# Shaping a nanobody against ribulose-phosphate 3-epimerase

The target is ribulose-phosphate 3-epimerase from a Poribacteria bacterium.

Target sequence: MERKRRSLQIPNPKIAPSLLAADFSRFGDEVKRMVDAGADMLHFDVMDGEFVPNFAISPPLIAAVRQITEVPFDVHIMVTHPLRYINALAEAGADFITFHIESSDEPNEVISAIKAHGIKPGLAFSPKTPTTAVIPYLSDIDLVLLMSVEPGFGGQAFQPSTFEKITALHQIKTVGARSPRPLDISIDGGVTTEIAPHAIREGATILVAGTAIFRSQQPEAVIEKLRTGTA

Starting nanobody, numbered sequentially along the chain: QVQLVESGGGLVQAGGSLRLSCAASGITESINNMAWYRQDPGKQRALVARIFKRGITRYDDSVKGRFTISRDNAKNTVHLQMNSLKPEDTAVYYCNAFDLLLFESYWGQGTQVTVSS

Structure prediction before any mutation:
Amino acid sequence: MERKRRSLQIPNPKIAPSLLAADFSRFGDEVKRMVDAGADMLHFDVMDGEFVPNFAISPPLIAAVRQITEVPFDVHIMVTHPLRYINALAEAGADFITFHIESSDEPNEVISAIKAHGIKPGLAFSPKTPTTAVIPYLSDIDLVLLMSVEPGFGGQAFQPSTFEKITALHQIKTVGARSPRPLDISIDGGVTTEIAPHAIREGATILVAGTAIFRSQQPEAVIEKLRTGTA
Amino acid sequence: QVQLVESGGGLVQAGGSLRLSCAASGITESINNMAWYRQDPGKQRALVARIFKRGITRYDDSVKGRFTISRDNAKNTVHLQMNSLKPEDTAVYYCNAFDLLLFESYWGQGTQVTVSS
Repeated sequence: MERKRRSLQIPNPKIAPSLLAADFSRFGDEVKRMVDAGADMLHFDVMDGEFVPNFAISPPLIAAVRQITEVPFDVHIMVTHPLRYINALAEAGADFITFHIESSDEPNEVISAIKAHGIKPGLAFSPKTPTTAVIPYLSDIDLVLLMSVEPGFGGQAFQPSTFEKITALHQIKTVGARSPRPLDISIDGGVTTEIAPHAIREGATILVAGTAIFRSQQPEAVIEKLRTGTA
Repeated sequence: QVQLVESGGGLVQAGGSLRLSCAASGITESINNMAWYRQDPGKQRALVARIFKRGITRYDDSVKGRFTISRDNAKNTVHLQMNSLKPEDTAVYYCNAFDLLLFESYWGQGTQVTVSS
């Protein structure tokens, strides 16, 4: 066994396994398996049954996982009223909290609440929401999440229109700043080793992948293949 | 009932150090972590550092490398060692605990830290 090189450098892009794809009857073991496989972040999907017609990972489950790993937590909340949950998610151990522009709370208030806990704010948008909706907030957030499928539903194929959105956000990130600004461009939905090279070329810095990683007997190899963009 | 009492605040010159202590009583298994927050006049409380019950820590970027949070589980005490203090660290510092089962925060009374230039 070789020591994982991820502790010697920060990879670019970062790979965030989506724990929604884990075997929930063995959740702790699944988390350790992803950490041991070299995951750069862990992705948690929080759903309230109102914003999307599903429930998923709760703050107590996030808190339990926080106790077993130092890996950064990429917490994605698909909830109508994100302000209600910021304190609980911060206390659970989130490192990023990403809320949807389509939610009902005023975005600057949500961003301010997240920052008050020393947590990095992120802003997500659904496939039918225009990229221009998030542009006013880019200087105030650390992560923009492009949903490449409709949120809340599995089994959907990656939407190729996502590539143009990555390019647009990458250009705004590089042209509009007087100095380098650390903004992660994340994609979630249908992410596979086949689409990763194109997404990376267009400027994605975080790849959220579920079944592609969890269903593999060699998740380390899949994570490395996603990270390097080689097909 | 969770009760938190801070001590160790005071006046210090820039570049100096202080150690804050938080004595906790009534801590239950549903308390997931303890933290230090600080509040500037006219602003909301902002996180300084957090420690989870199994020892993982998180820090606000403005204090990383200068501040260290630690705990003594036997005494239910959480400490904040503050080194290389700057005038911008001047604030009231609050000890915090959060109960995820009850969805409730508990706060101490606060201790003033003043850093003179």

Every structure and outcome here is inferred from computer prediction, and none is measured.

## R54A + F103T

What happens when the nanobody gives up two large side chains, Arg54 in CDR2 and Phe103 in CDR3? The mutant outperforms the start in silico and becomes the working design. Ala54 still rests against target Gln67 and keeps the backbone hydrogen bond to it, so the arginine side chain seems dispensable. Thr103 loses phenylalanine's packing against target Ala88, and the binder's Tyr37 and Arg50 also lose some packing. These contacts do not explain the gain.

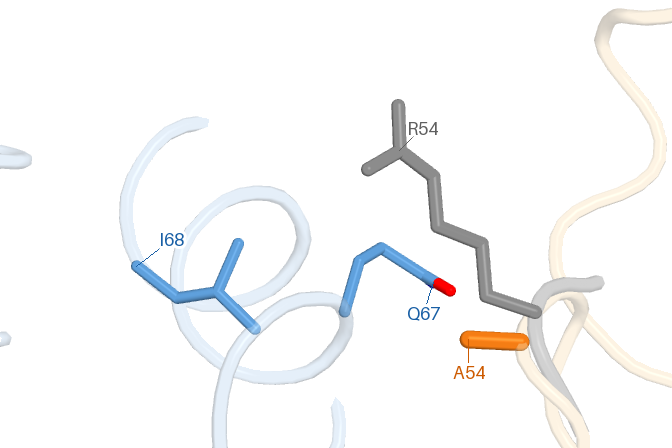
R54A beside target Gln67 and Ile68, with the old side chain gray, the new one orange and target residues blue. Each close-up shows one of several predicted models, with close polar atoms joined by dashes; the description keeps to bonds found in a majority of the models.

## F52W + F98M

Can tryptophan in CDR2 and methionine in CDR3 stand in for two phenylalanines? The result is a large predicted loss. Phe52 lies against target Arg66 and Gly93, and Phe98 against target Glu91, whereas the mutant cannot be placed reliably on the target. Tryptophan may be too bulky, or methionine a poor replacement for a flat ring.

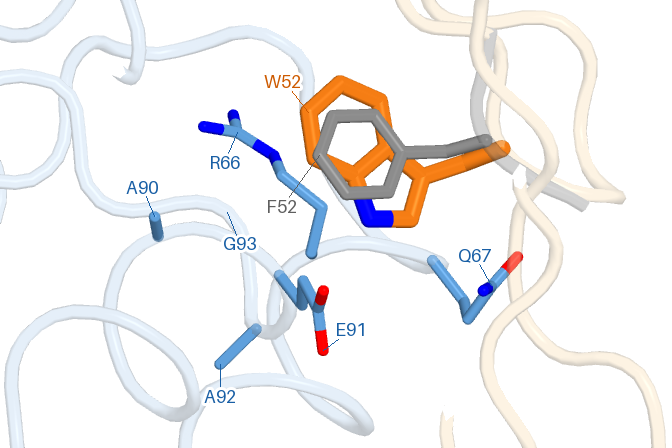
F52W near target Arg66, Ala92 and Gly93.

## N33K + R50W + K53S

How does the design respond to lysine in CDR1, together with tryptophan and serine in CDR2? It underperforms badly in silico. In the working design, Asn33 hydrogen-bonds to target Glu91 and Arg50 forms a salt bridge with it, while Lys53 only grazes target Gln67. The mutant has no dependable modelled complex. Disturbing the partners of Glu91 is a plausible cause, though no substitution is isolated.

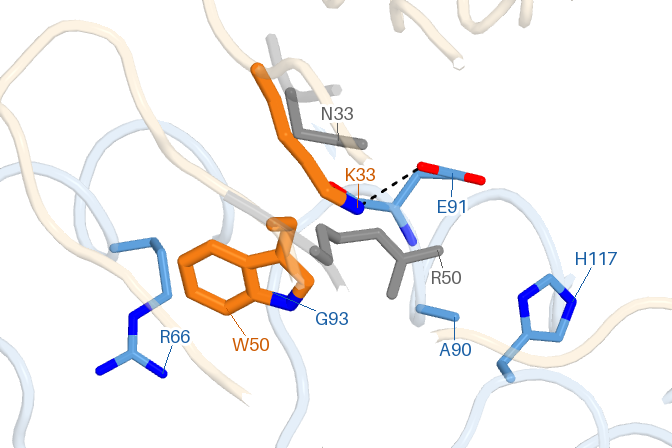
N33K + R50W around target Ala90, Glu91 and His117.

## K53A + L100P

What about alanine at 53 in CDR2 and a rigid proline at 100 in CDR3? This pair brings a predicted gain and is carried forward. Ala53 skims target Gln67 as lysine did, and Pro100 takes over leucine's contact with target Ala63. Elsewhere, the binder's Tyr37, Arg50 and Phe52 gain packing, while Asn32, Asn33 and Arg50 lose polar contacts with target Glu91. Proline may steady the loop, but its share of the gain is unknown.

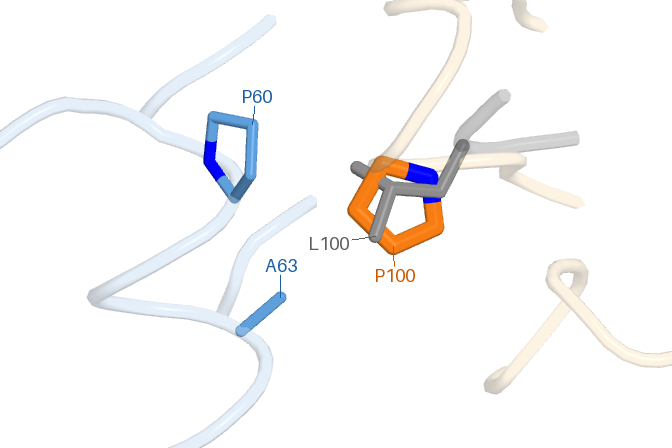
L100P next to target Pro60 and Ala63.

## T103E

What does a negative charge do at position 103 of CDR3? It causes a large predicted loss, so threonine stays. Thr103 hardly reaches target Ala88, whereas the longer glutamate presses against target Pro59. That nonpolar ring offers a carboxylate no partner, so the new contact may cost more in lost hydration than it returns.

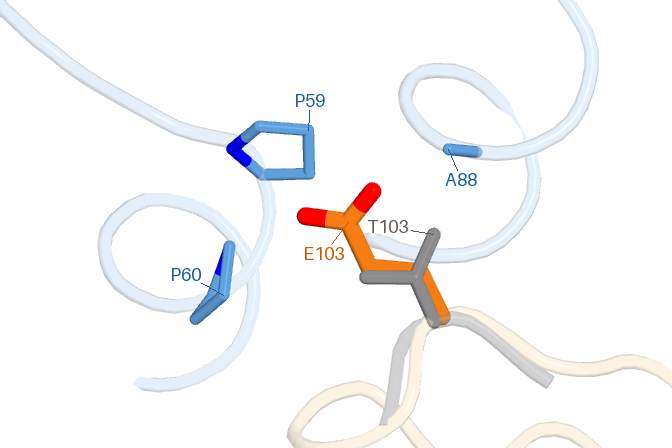
T103E with target Pro59, Pro60 and Ala88.

## N33S

How does a shorter polar side chain fare at position 33 of CDR1? Serine outperforms asparagine in silico and joins the working design. The hydrogen bond to the backbone of target Glu91 survives. In addition, binder Asn32 now packs against target Ala63, and binder Asn96 hydrogen-bonds to Glu91. The smaller residue probably lets its neighbors settle more closely, and here the gain belongs to a single substitution.

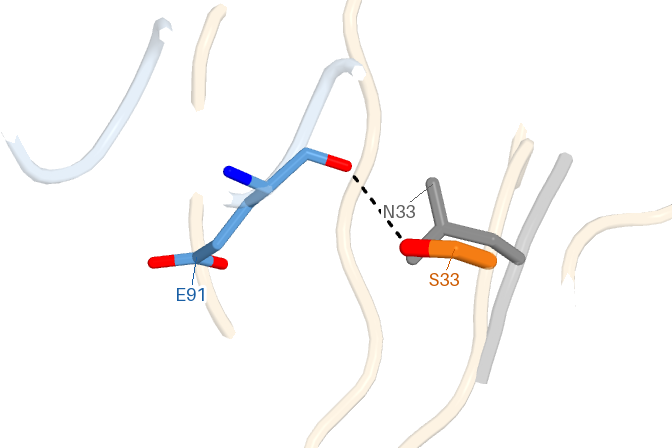
N33S beside target Glu91.

## R58D + F98I

Suppose the charge at 58 in CDR2 is reversed while Phe98 in CDR3 becomes isoleucine: what follows? The predicted loss is large, and no convincing docked arrangement emerges. Arg58 normally forms a salt bridge with target Asp95 and a hydrogen bond to the backbone of target Glu70, despite lying near the target's positive Arg66. Phe98 covers target Ala88, Glu91 and Ala92. Aspartate could repel Asp95, and isoleucine could leave that patch poorly covered.

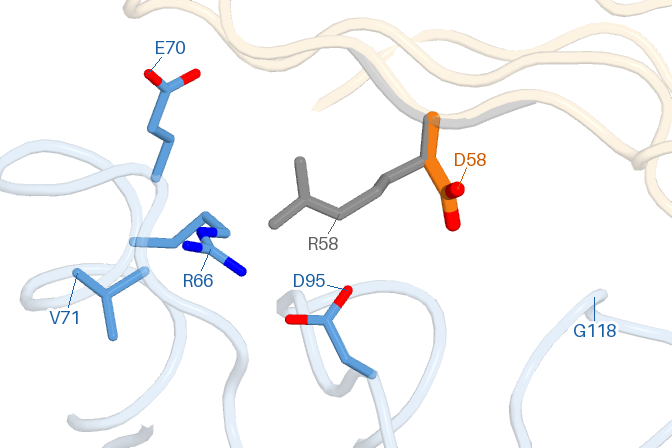
R58D, laid onto the earlier design's pose, near target Arg66, Glu70 and Asp95.

## F52L + R58Q

Can CDR2 use leucine at 52 and a neutral glutamine at 58? This mutant underperforms by a wide margin in silico, and its position on the target is uncertain. It removes both the ring lying against target Arg66, Ala92 and Gly93 and the charge paired with target Asp95. Glutamine can donate hydrogen bonds but cannot make a salt bridge, which may account for part of the loss.

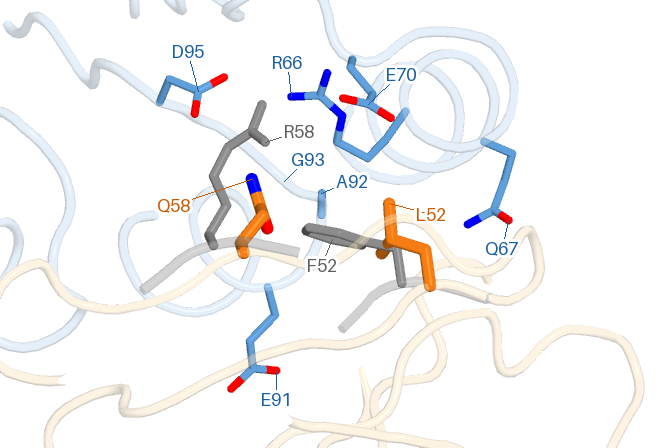
F52L + R58Q among target Arg66, Glu70, Gly93 and Asp95.

## P100W

What comes of putting the largest side chain at position 100 in CDR3? It gives a predicted loss. Tryptophan keeps proline's contact with target Ala63 and extends to target Pro60, and binder Asn32 gains a hydrogen bond to the backbone of target Glu91. However, binder Phe52 leaves target Ala92, and binder Asn96 loses its bond to Glu91. Accommodating the ring may shift the rest of the interface.

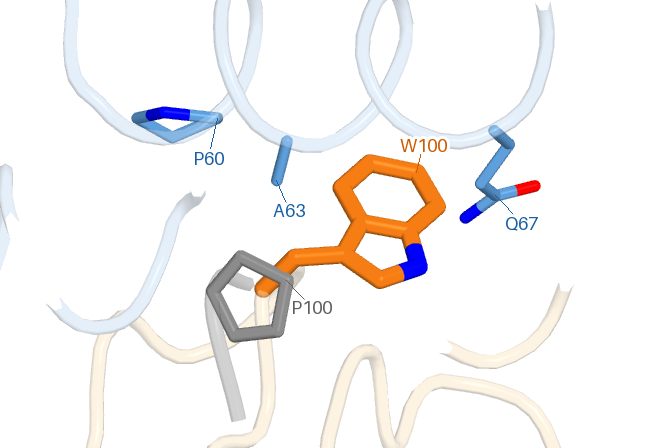
P100W near target Pro60, Ala63 and Gln67.

## P100M

Does a slimmer, flexible methionine behave differently at the same place? It too underperforms in silico, and proline is retained. Methionine spans target Pro60 and Ala63, and binder Asn32 gains hydrogen bonds, but binder Ile56 slips off target Thr69. Reaching Pro60 is evidently insufficient, and the contacts offer no clear reason for the loss.

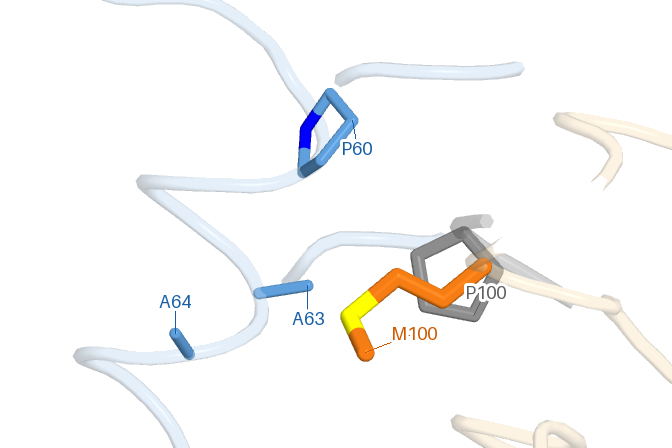
P100M alongside target Pro60, Ala63 and Ala64.

## R50K

Are arginine and lysine interchangeable at position 50 of CDR2? The exchange produces a large predicted loss. Arg50 lies along target Glu91, whereas lysine instead hydrogen-bonds to the backbone of target Ala90, and binder Phe52 loses contact with target Ala92. Since the charge is unchanged, arginine's reach and flat guanidinium group probably matter.

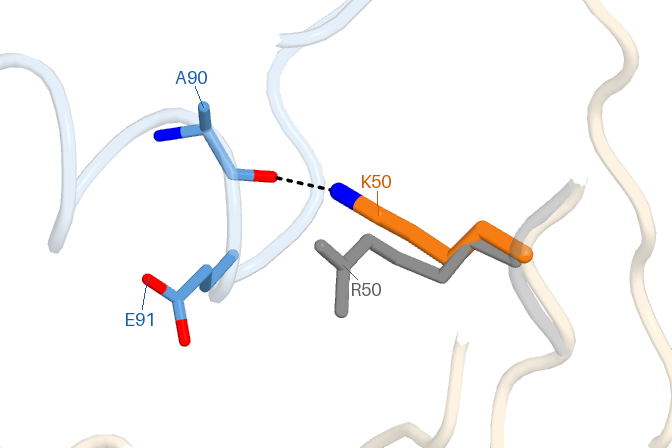
R50K beside target Ala90 and Glu91.

## A54G + R58F

What if CDR2 takes glycine at 54 and an aromatic ring at 58? In silico, the mutant underperforms heavily. Gly54 keeps the backbone hydrogen bond to target Gln67 but lacks alanine's packing. Phe58 touches target Asp95, yet cannot reproduce arginine's salt bridge there or its hydrogen bond to the backbone of target Glu70. Filling the space seems a poor substitute for pairing with these polar groups, although glycine may also loosen the loop.

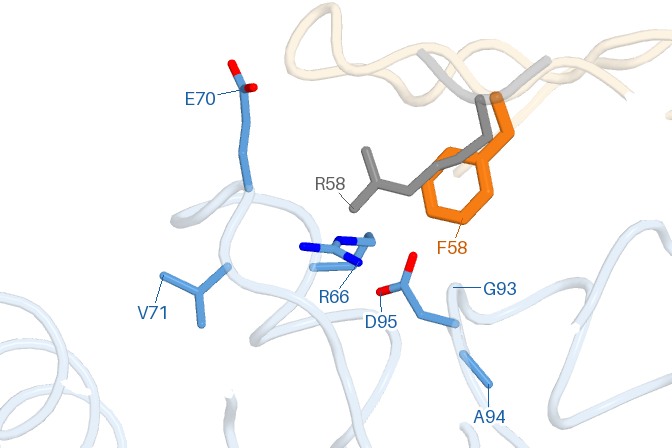
R58F with target Arg66, Glu70 and Asp95.

## I56R + R58Y

Can the arginine move along CDR2 to position 56, with tyrosine taking its place? The outcome is a large predicted loss. Arg56 does inherit the bonds to target Glu70 and Asp95, and Tyr58 also hydrogen-bonds to Asp95. But isoleucine's packing against target Thr69 and Glu70 disappears, and binder Ala54 lets go of target Gln67. Reaching the same partners from another position may pull the loop out of place.

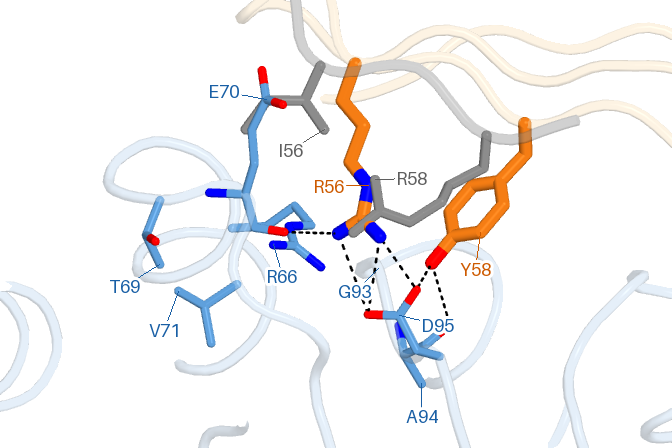
I56R + R58Y near target Arg66, Thr69, Glu70 and Asp95.

## N32V + N96S + P100I

How do valine in CDR1 and serine and isoleucine in CDR3 fare together? They yield a predicted gain, and all three enter the working design. Val32 keeps the contact with target Ala63, while Ile100 spreads from Ala63 across target Pro59 and Pro60, a nonpolar patch suited to a branched hydrocarbon.

Ser96 gives up asparagine's hydrogen bond to target Glu91, but the binder's Ser33 and Tyr37 form new ones, with Tyr37 switching its bond from target His117. Either the broader packing or this rearrangement could underlie the gain.

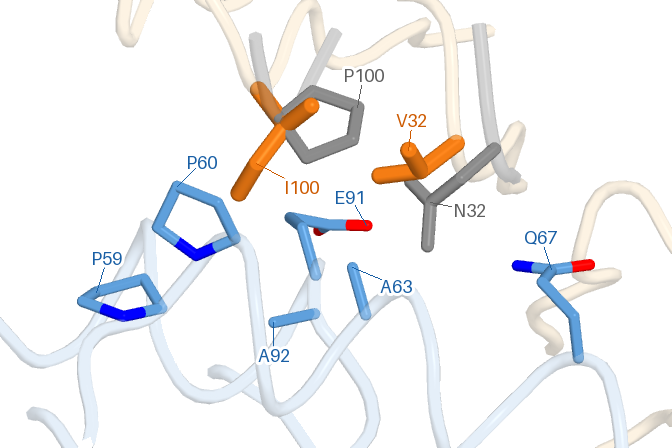
N32V + P100I around target Pro59, Pro60 and Ala63.

## R50K + F52L + A54L

What happens when CDR2 receives lysine at 50 and leucines at 52 and 54? The combination underperforms in silico. Lys50 preserves the salt bridge that Arg50 now makes with target Glu91, but loses the packing against target Ala90. Leu52 makes only glancing contact, where phenylalanine rested on target Arg66 and Gly93. Leu54 reaches target Thr69 and Glu70 but loses the backbone bond to target Gln67. The added packing apparently fails to compensate.

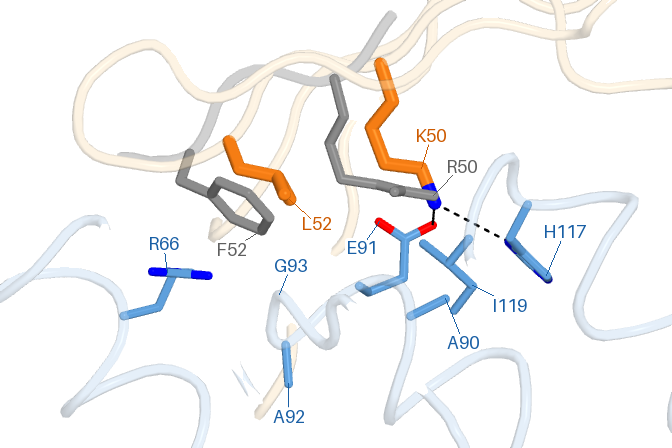
R50K + F52L among target Arg66, Ala90, Glu91, Gly93 and His117.

## V32A + R58L + I100S

What is the effect of a smaller side chain in each CDR, at 32, 58 and 100? A large predicted loss follows, and the working design stands. Ala32 and Ser100 merely brush the patch around target Ala63 that valine and isoleucine covered. Leu58 loses arginine's bonds to target Glu70 and Asp95, and the binder's Ser33 and Tyr37 lose hydrogen bonds to target Glu91. Any of these changes could contribute.

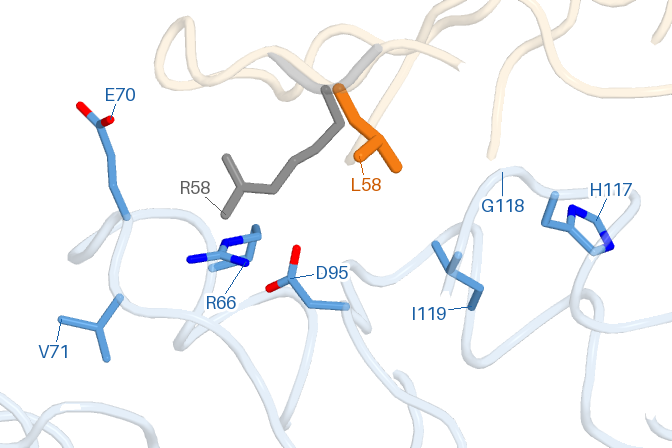
R58L with target Glu70, Asp95, His117 and Gly118.

## N32V + N33S + K53A + R54A + N96S + L100I + F103T

These accumulated substitutions make the best design, which far outperforms the start in silico and has a confidently predicted interface.

Final nanobody: QVQLVESGGGLVQAGGSLRLSCAASGITESIVSMAWYRQDPGKQRALVARIFAAGITRYDDSVKGRFTISRDNAKNTVHLQMNSLKPEDTAVYYCSAFDILLTESYWGQGTQVTVSS

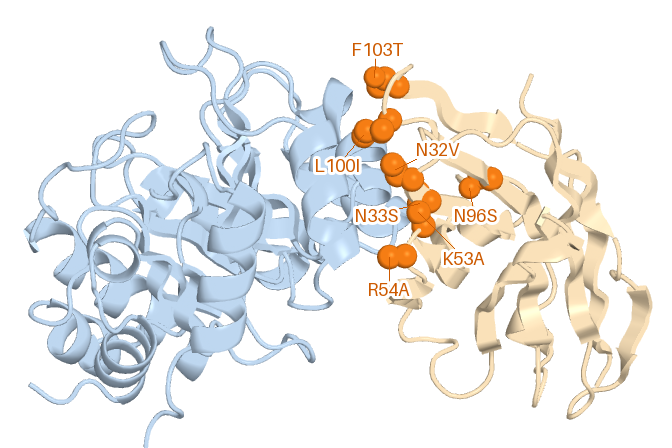
The final complex, with the target pale blue, the binder pale orange and side chains that differ from the start as orange spheres.

What, then, does this target want from a binder? The predictions favor surrounding target Glu91 with a small polar Ser33, the hydroxyl of Tyr37, an arginine at 50 and the ring of Phe98. In CDR2, they favor Phe52 against target Arg66 and Gly93, a backbone bond from Ala54 to target Gln67, and Arg58 paired with target Glu70 and Asp95. Every mutant that replaces Arg58 suffers a large predicted loss, although each carries other substitutions too.

Over target Pro59, Pro60 and Ala63, the favored combination uses branched nonpolar residues, Val32 and Ile100. The framework's Gln44 and Leu47 contact the target between Ser112 and Gly118, but no mutant tests them.

The predictions argue against glutamate at binder position 103, lysine at 50, and tryptophan or methionine at 100. They also suggest caution in replacing Phe52 or Phe98, and in adding a contact without asking what it displaces elsewhere.